The target is a galectin from Caenorhabditis bovis, a member of a family known for binding β-galactoside sugars. The site lies across several β-strands and neighbouring loops, and mixes aromatic and charged side chains.

Target sequence: MADGDEFIITAKLFEQNQLSRARALFELYSSSGAIILHFRHDFETPSQKKKIVLNSWSVWGWGNELHHASPFKPGQHVKIHVKKLGDIYEITLTDGVVLTFPHRFSDTQNPTSFYYLGDWTFSKIQMICAKRNSESE

Starting nanobody (VHH): QVQLQESGGGLVQAGGSLRLSCAASGNDFILAFVGWYRQAPGKEREFVAAILYYDGTLYADSVKGRFTISRDNAKNTVYLQMNSLKPEDTAVYYCASITLGYWGQGTQVTVSS

Predicted starting complex, target first:
């Protein structure tokens, strides 16, 4: 995933009465096995507030969590856009809210694979490659 | 709820081998990204090894070449094969679902000289 590339996820969150872990998440990995971006929606439960959690992971542990209000509702169809913009990821949610997350790894450690878990079903995964600049003279 | 259960710990002579298992119970496969950690008395818990969803592996330098992590998806189980054990490998070993933050209760490994 190079600068300007977009990763787009289309999914349906489970209904409240279908929740297992009350979390819906995806992760982008580098080729070295680091979690470049952990994106998690936590459902509202008696023991858990609804939120979005963003983080990264390496063999040195989890980084600092970033927390955001989640606009998602049980049973909702959602579309999430992730765009790589140099040293940040711009994450556009279904309602148009934009979150940012820093690229916490070297310029050579970029997302190369993807995985998802939890209380949602994916219907579509898209990669949109940005128009590449001409090679410099 | 999903539970992680370690097994295979015990007492072994230096230079010996043990195989630890981390089994998940429940309806969902949760072992997509699993790590082994260990904690010796009076020390901080440290990373040992991890296996990713595509079977890529990571190892701490102190165990590289001696330990091997593997997964059996059909049995929903992750293994840690520990060879050439040393007294400094003595610890409680924990498996964890890194992505989901679930931890097992730990299994004691004791390596005598």

The target's strands contributed E27, Y29, I35, Y115 and L117, and its loops added R21, W57, V59 and W62. Numbering is sequential along each chain and follows no antibody scheme. Nothing here was measured: the structures were predicted, and every binding outcome was inferred from them. Each variant was made from the baseline, the best binder up to that point, and compared with it.

## Variant 1: F29I+Y53R+L58I

In CDR2, Y53 lay against target Y29 and Y115 and hydrogen-bonded to target S113 and the F114 backbone. Binder L58 touched target W57, while F29 in CDR1 had no stable partner. With all three replaced, predicted affinity decreased sharply. The binder could not be placed reliably; losing the ring at 53 is a plausible cause, though that substitution was not isolated.

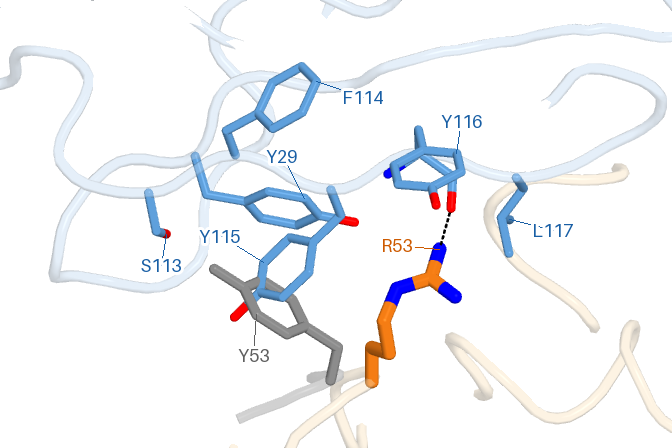
Y53R near target Y29, S113 and Y115, with the old side chain gray, the new one orange and target residues blue. The close-ups each come from a single predicted structure, whose polar contacts are dashed; a bond that most other predictions lack is treated as absent in the text.

## Variant 2: D28S+Y53F+Y54Q

These substitutions removed the salt bridge from binder D28 to target R21, the hydroxyl of Y53, and the ring of Y54, which grazed target S31. Predicted affinity was lower. F53 still met target Y29 and Y115, but S28 and Q54 made no lasting contact. Any of the lost interactions could have contributed.

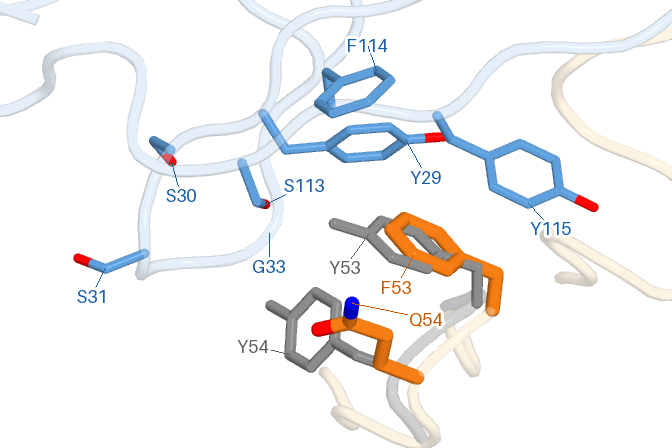
Y53F+Y54Q beside target Y29, S31, S113 and Y115.

## Variant 3: Y53F

Made alone, Y53F removed the hydroxyl from a residue that hydrogen-bonded to target S113 and F114. The modelled interaction got stronger, and this became the baseline. The ring stayed against target Y29 and Y115, suggesting that aromatic packing mattered more than the hydrogen bonds. The decline in variant 2 therefore probably came from D28S, Y54Q or both.

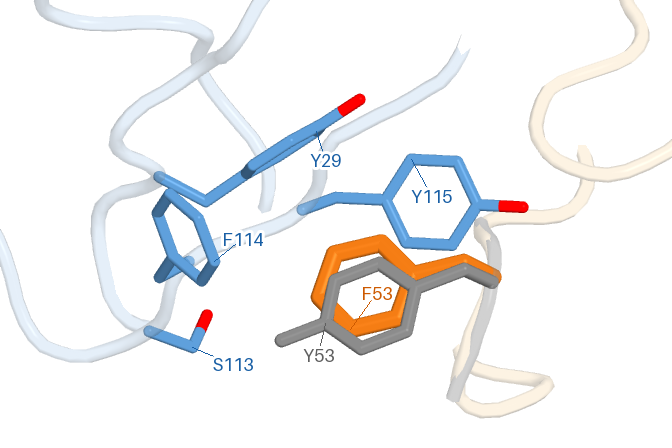
Y53F among target Y29, S113, F114 and Y115.

## Variant 4: L100D

L100 in CDR3 rested on target R21 and L117, with a backbone hydrogen bond to target R23. Aspartate here was expected to reduce affinity. It kept the backbone bond and formed a salt bridge with R21 but lost L117, so the new charge pair apparently did not repay the lost nonpolar packing.

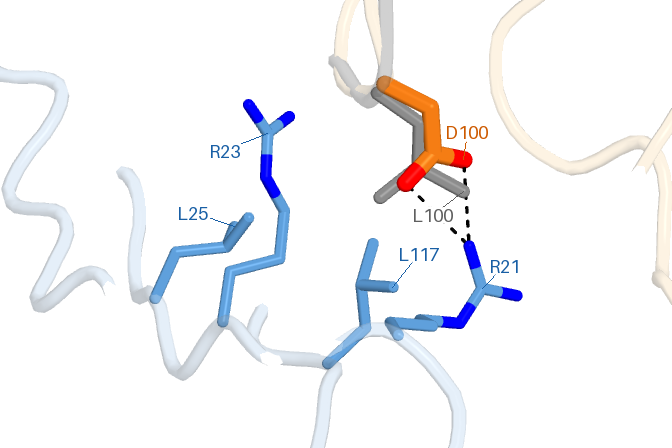
L100D with target R21, R23 and L117.

## Variant 5: L100F

The same leucine, next to target R21 and L117, became phenylalanine. Predicted affinity was much lower, and no dependable binding mode emerged. Hydrophobicity alone seemed insufficient, perhaps because a rigid ring could not fit where leucine had.

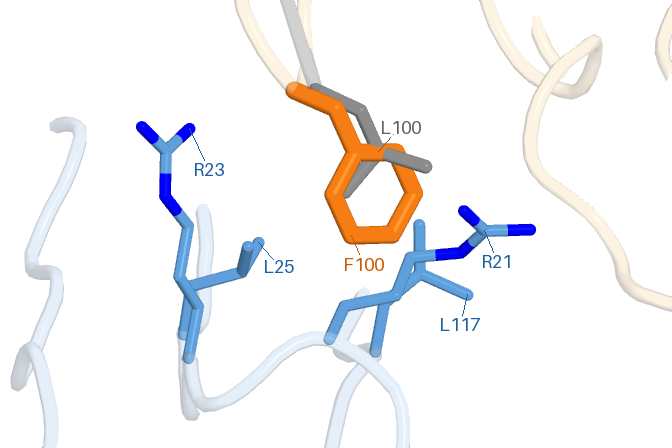
L100F near target R21, L25 and L117.

## Variant 6: D28Y+Y54D+L58V

In the baseline, D28 paired with target R21, Y54 brushed target S30, S31, G33 and S113, and L58 leaned on target W57 and V59. The modelled interaction got far weaker. Y28 only skimmed R21, D54 had no steady partner, and the shorter V58 met target G33 instead. Losses of charge pairing and hydrophobic contact may have added up.

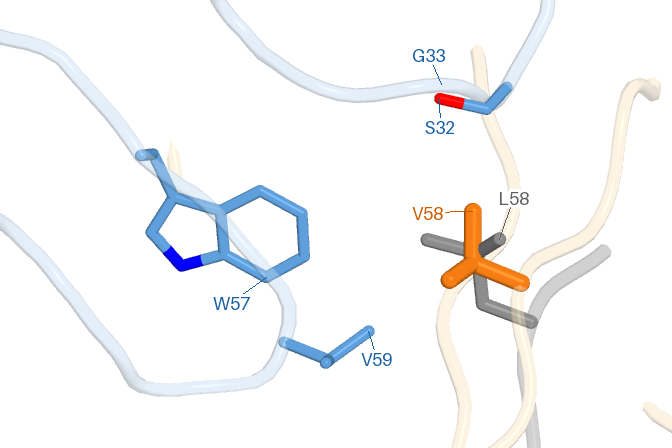
L58V beside target G33, W57 and V59.

## Variant 7: I98L

I98 in CDR3 sat against target W57 and W62. Exchanging it for its isomer greatly decreased predicted affinity. No reliable complex was available to explain why, but the tryptophans may favor the β-branched shape of isoleucine.

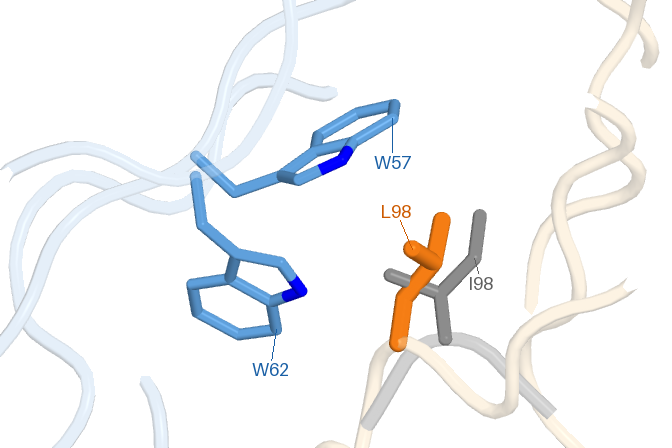
I98L with target W57 and W62.

## Variant 8: L52D

L52 in CDR2, which covered target Y29 and G33, became aspartate. This was expected to reduce affinity severely, and the binder's placement became uncertain. Burying a carboxylate against a ring and a glycine would probably strip away its water without supplying a countercharge.

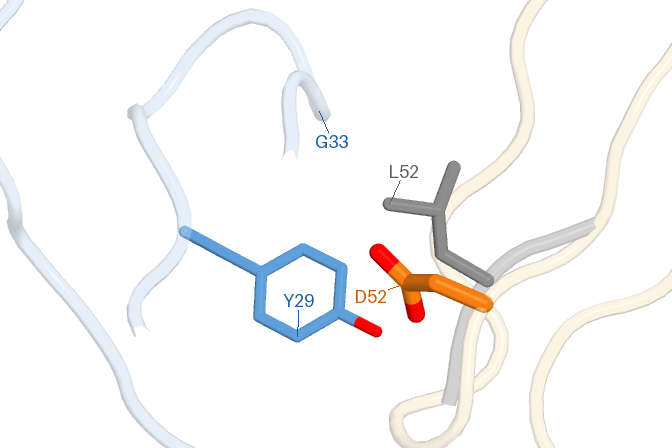
L52D next to target Y29 and G33.

## Variant 9: L52V+L100Y

Two binder leucines changed together: L52, on target Y29 and G33, and L100, on target R21 and L117. Predicted affinity decreased steeply, leaving no well-defined complex. The result echoed the ring at 100 in variant 5, although the shorter reach of V52 could also have hurt.

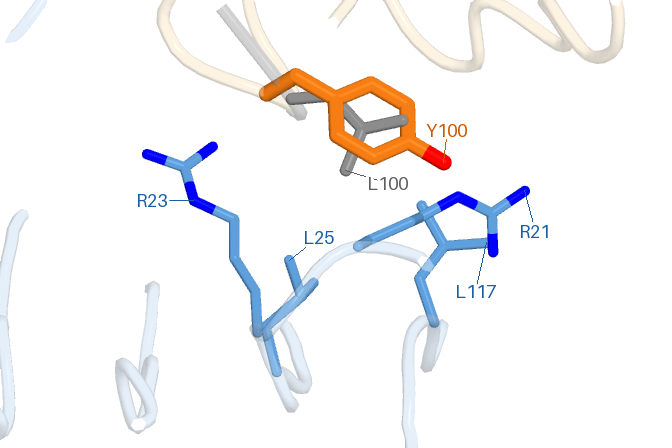
L100Y near target R21, R23 and L117.

## Variant 10: F29E+F53W

Binder F29 only grazed target Y115, while F53 lay against target Y29 and Y115. With both substituted, predicted affinity was higher, and the pair was carried forward. E29 reached target L117 and hydrogen-bonded to the backbone of target G118. W53 kept both tyrosines and extended over target S113 and F114. The broader ring, the new polar contact or both could explain the gain.

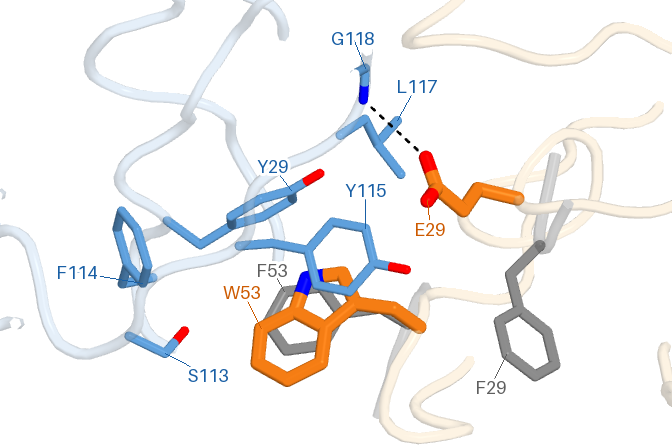
F29E+F53W with target Y29, F114, Y115, L117 and G118.

## Variant 11: Y54F

Binder Y54, in faint contact with target S31 and G33, lost its hydroxyl. The modelled interaction got weaker. F54 made no persistent contact. Such marginal contacts explain little, though the hydroxyl may suit this serine-rich target loop.

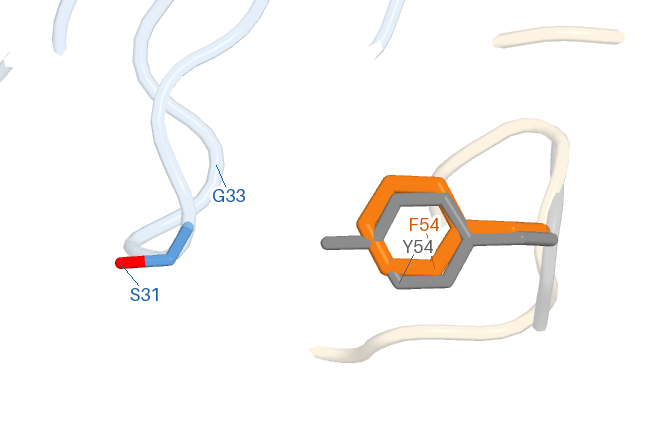
Y54F beside target S31 and G33.

## Variant 12: I30E+A32H+T99V

In CDR1, I30 skimmed target R21 and A32 touched target Y115. T99 in CDR3 contacted target L25, E27 and L117 and hydrogen-bonded to E27. Predicted affinity increased, and all three substitutions entered the baseline.

E30 formed a salt bridge with target R21. H32 hydrogen-bonded to target E27 and Y29 while resting on Y115 and L117, and V99 lay against target E27 and W62. Elsewhere, binder Y102 gained a hydrogen bond to target R21, L58 reached target G33, and W53 lost target S113. Histidine may have taken over threonine's role as the partner of E27, but no single substitution can be credited.

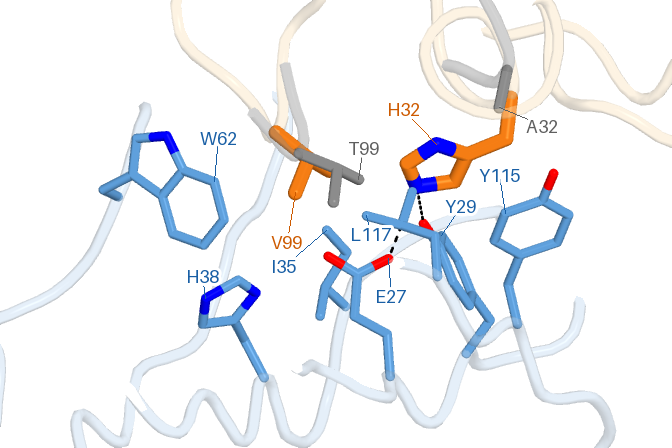
A32H+T99V among target E27, Y29, W62 and Y115.

## Variant 13: F33E

F33 in CDR1 occupied a patch formed by target Y29, I35 and W57. With glutamate there, predicted affinity was far lower and the binder had no convincing placement. As at position 52, a charge against a largely nonpolar surface was the likely problem.

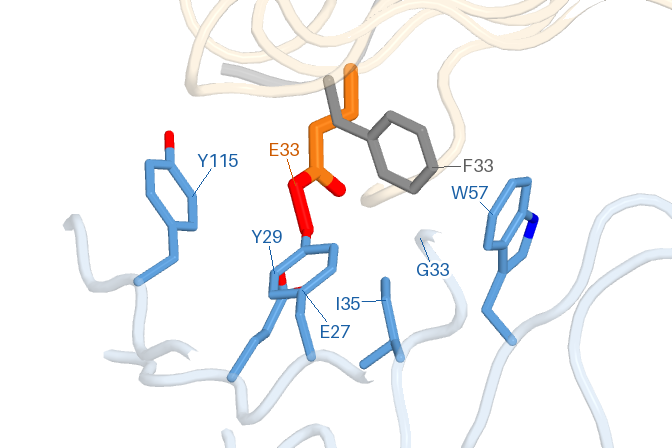
F33E near target Y29, I35 and W57.

## Variant 14: F33L

Leucine replaced the same ring on target Y29, I35 and W57. The substitution was expected to enhance affinity and was kept. L33 held I35 and W57 but no longer reached Y29, and binder H32 lost target L117. Lost contacts do not explain a gain; possibly a smaller hydrophobic side chain fitted more easily.

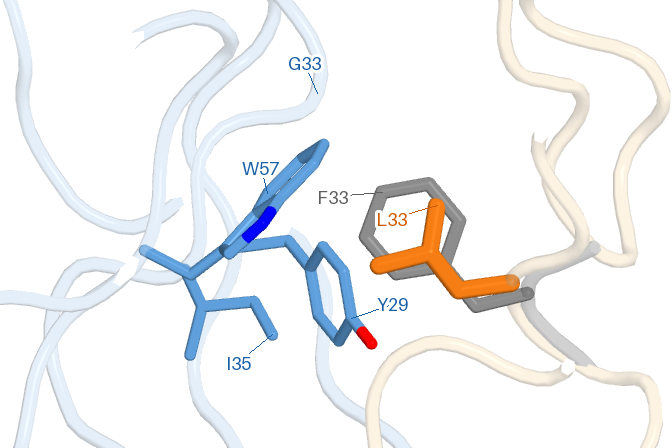
F33L with target Y29, I35 and W57.

## Variant 15: V99F+L100W

Binder V99 touched target E27 and W62, and L100 by now only brushed target L117. Making both aromatic left the modelled interaction much weaker. F99 spread over target L25, H38, R40 and W62, W100 met target R21, R23 and L117, and I98 gained a backbone hydrogen bond to W62.

In CDR1, however, E29 lost a backbone hydrogen bond to target Y115, H32 its bond to target Y29, and L33 its contact with target I35. A bulkier CDR3 may have levered CDR1 out of position.

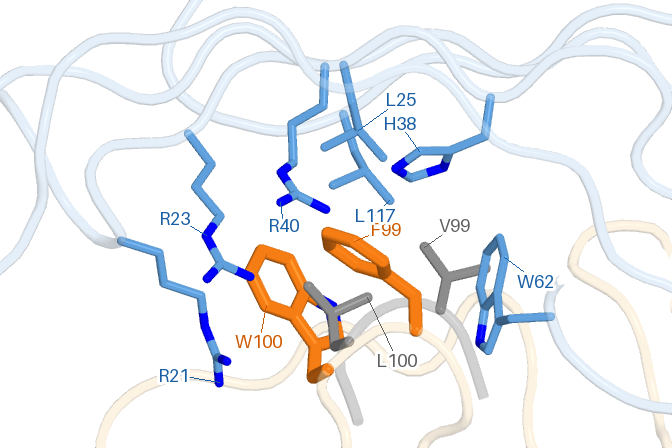
V99F+L100W among target R21, H38, R40, W62 and L117.

## Variant 16: L33F+Y54P

Binder L33, on target I35 and W57, reverted to phenylalanine, and proline replaced Y54, which lightly touched target S30, S31, G33 and S113. Predicted affinity decreased greatly. F33 regained target Y29, P54 had no stable contact, and binder V99 traded target W62 for L25. The reversion probably undid the gain of variant 14, and proline may also have distorted CDR2.

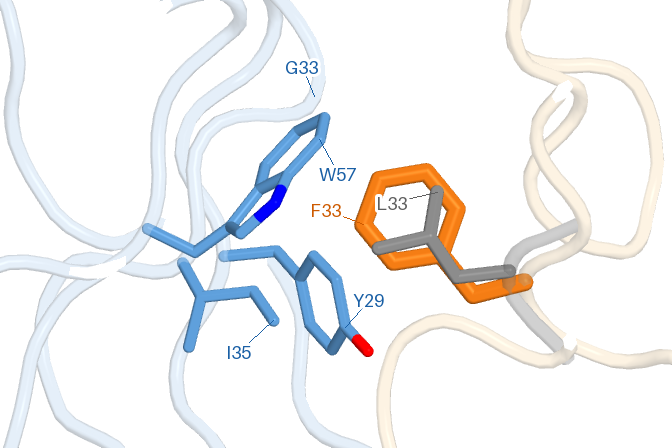
L33F beside target Y29, I35 and W57.

## The resulting design

Variant 14 was the best overall. It carried F29E+I30E+A32H+F33L+Y53W+T99V, and its predicted affinity was far higher than that of the starting nanobody, with a confidently modelled interface.

Final sequence: QVQLQESGGGLVQAGGSLRLSCAASGNDEELHLVGWYRQAPGKEREFVAAILWYDGTLYADSVKGRFTISRDNAKNTVYLQMNSLKPEDTAVYYCASIVLGYWGQGTQVTVSS

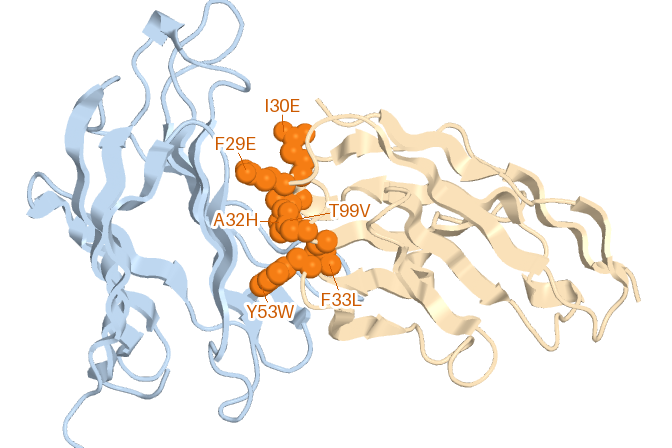
The whole final complex, with the target pale blue, the binder pale orange and side chains that differ from the start as orange spheres.

## What the predictions favor

The predictions favored a hydrophobic centre of closely fitted side chains: leucine at binder 33 against target I35 and W57, leucine at 52 against target Y29 and G33, and isoleucine at 98 against target W57 and W62. Position 53 suited an aromatic ring on target Y29 and Y115, with no need for a hydroxyl. Binder L58, V99 and the framework residue F47, which was never varied, completed the packing.

Around that centre, the best design supplied polar partners: E30 and Y102 for target R21, H32 for target E27 and Y29, and a backbone hydrogen bond from E29 to target Y115. These arose in combinations, so their separate worth is unknown.

The predictions argued against acidic residues at binder 33, 52 or 100, and against even the conservative I98L. Every variant that put a ring at 100 or replaced Y54 also had lower predicted affinity, though most carried other substitutions too. Added bulk in CDR3 appeared unhelpful when its new contacts came at the expense of CDR1.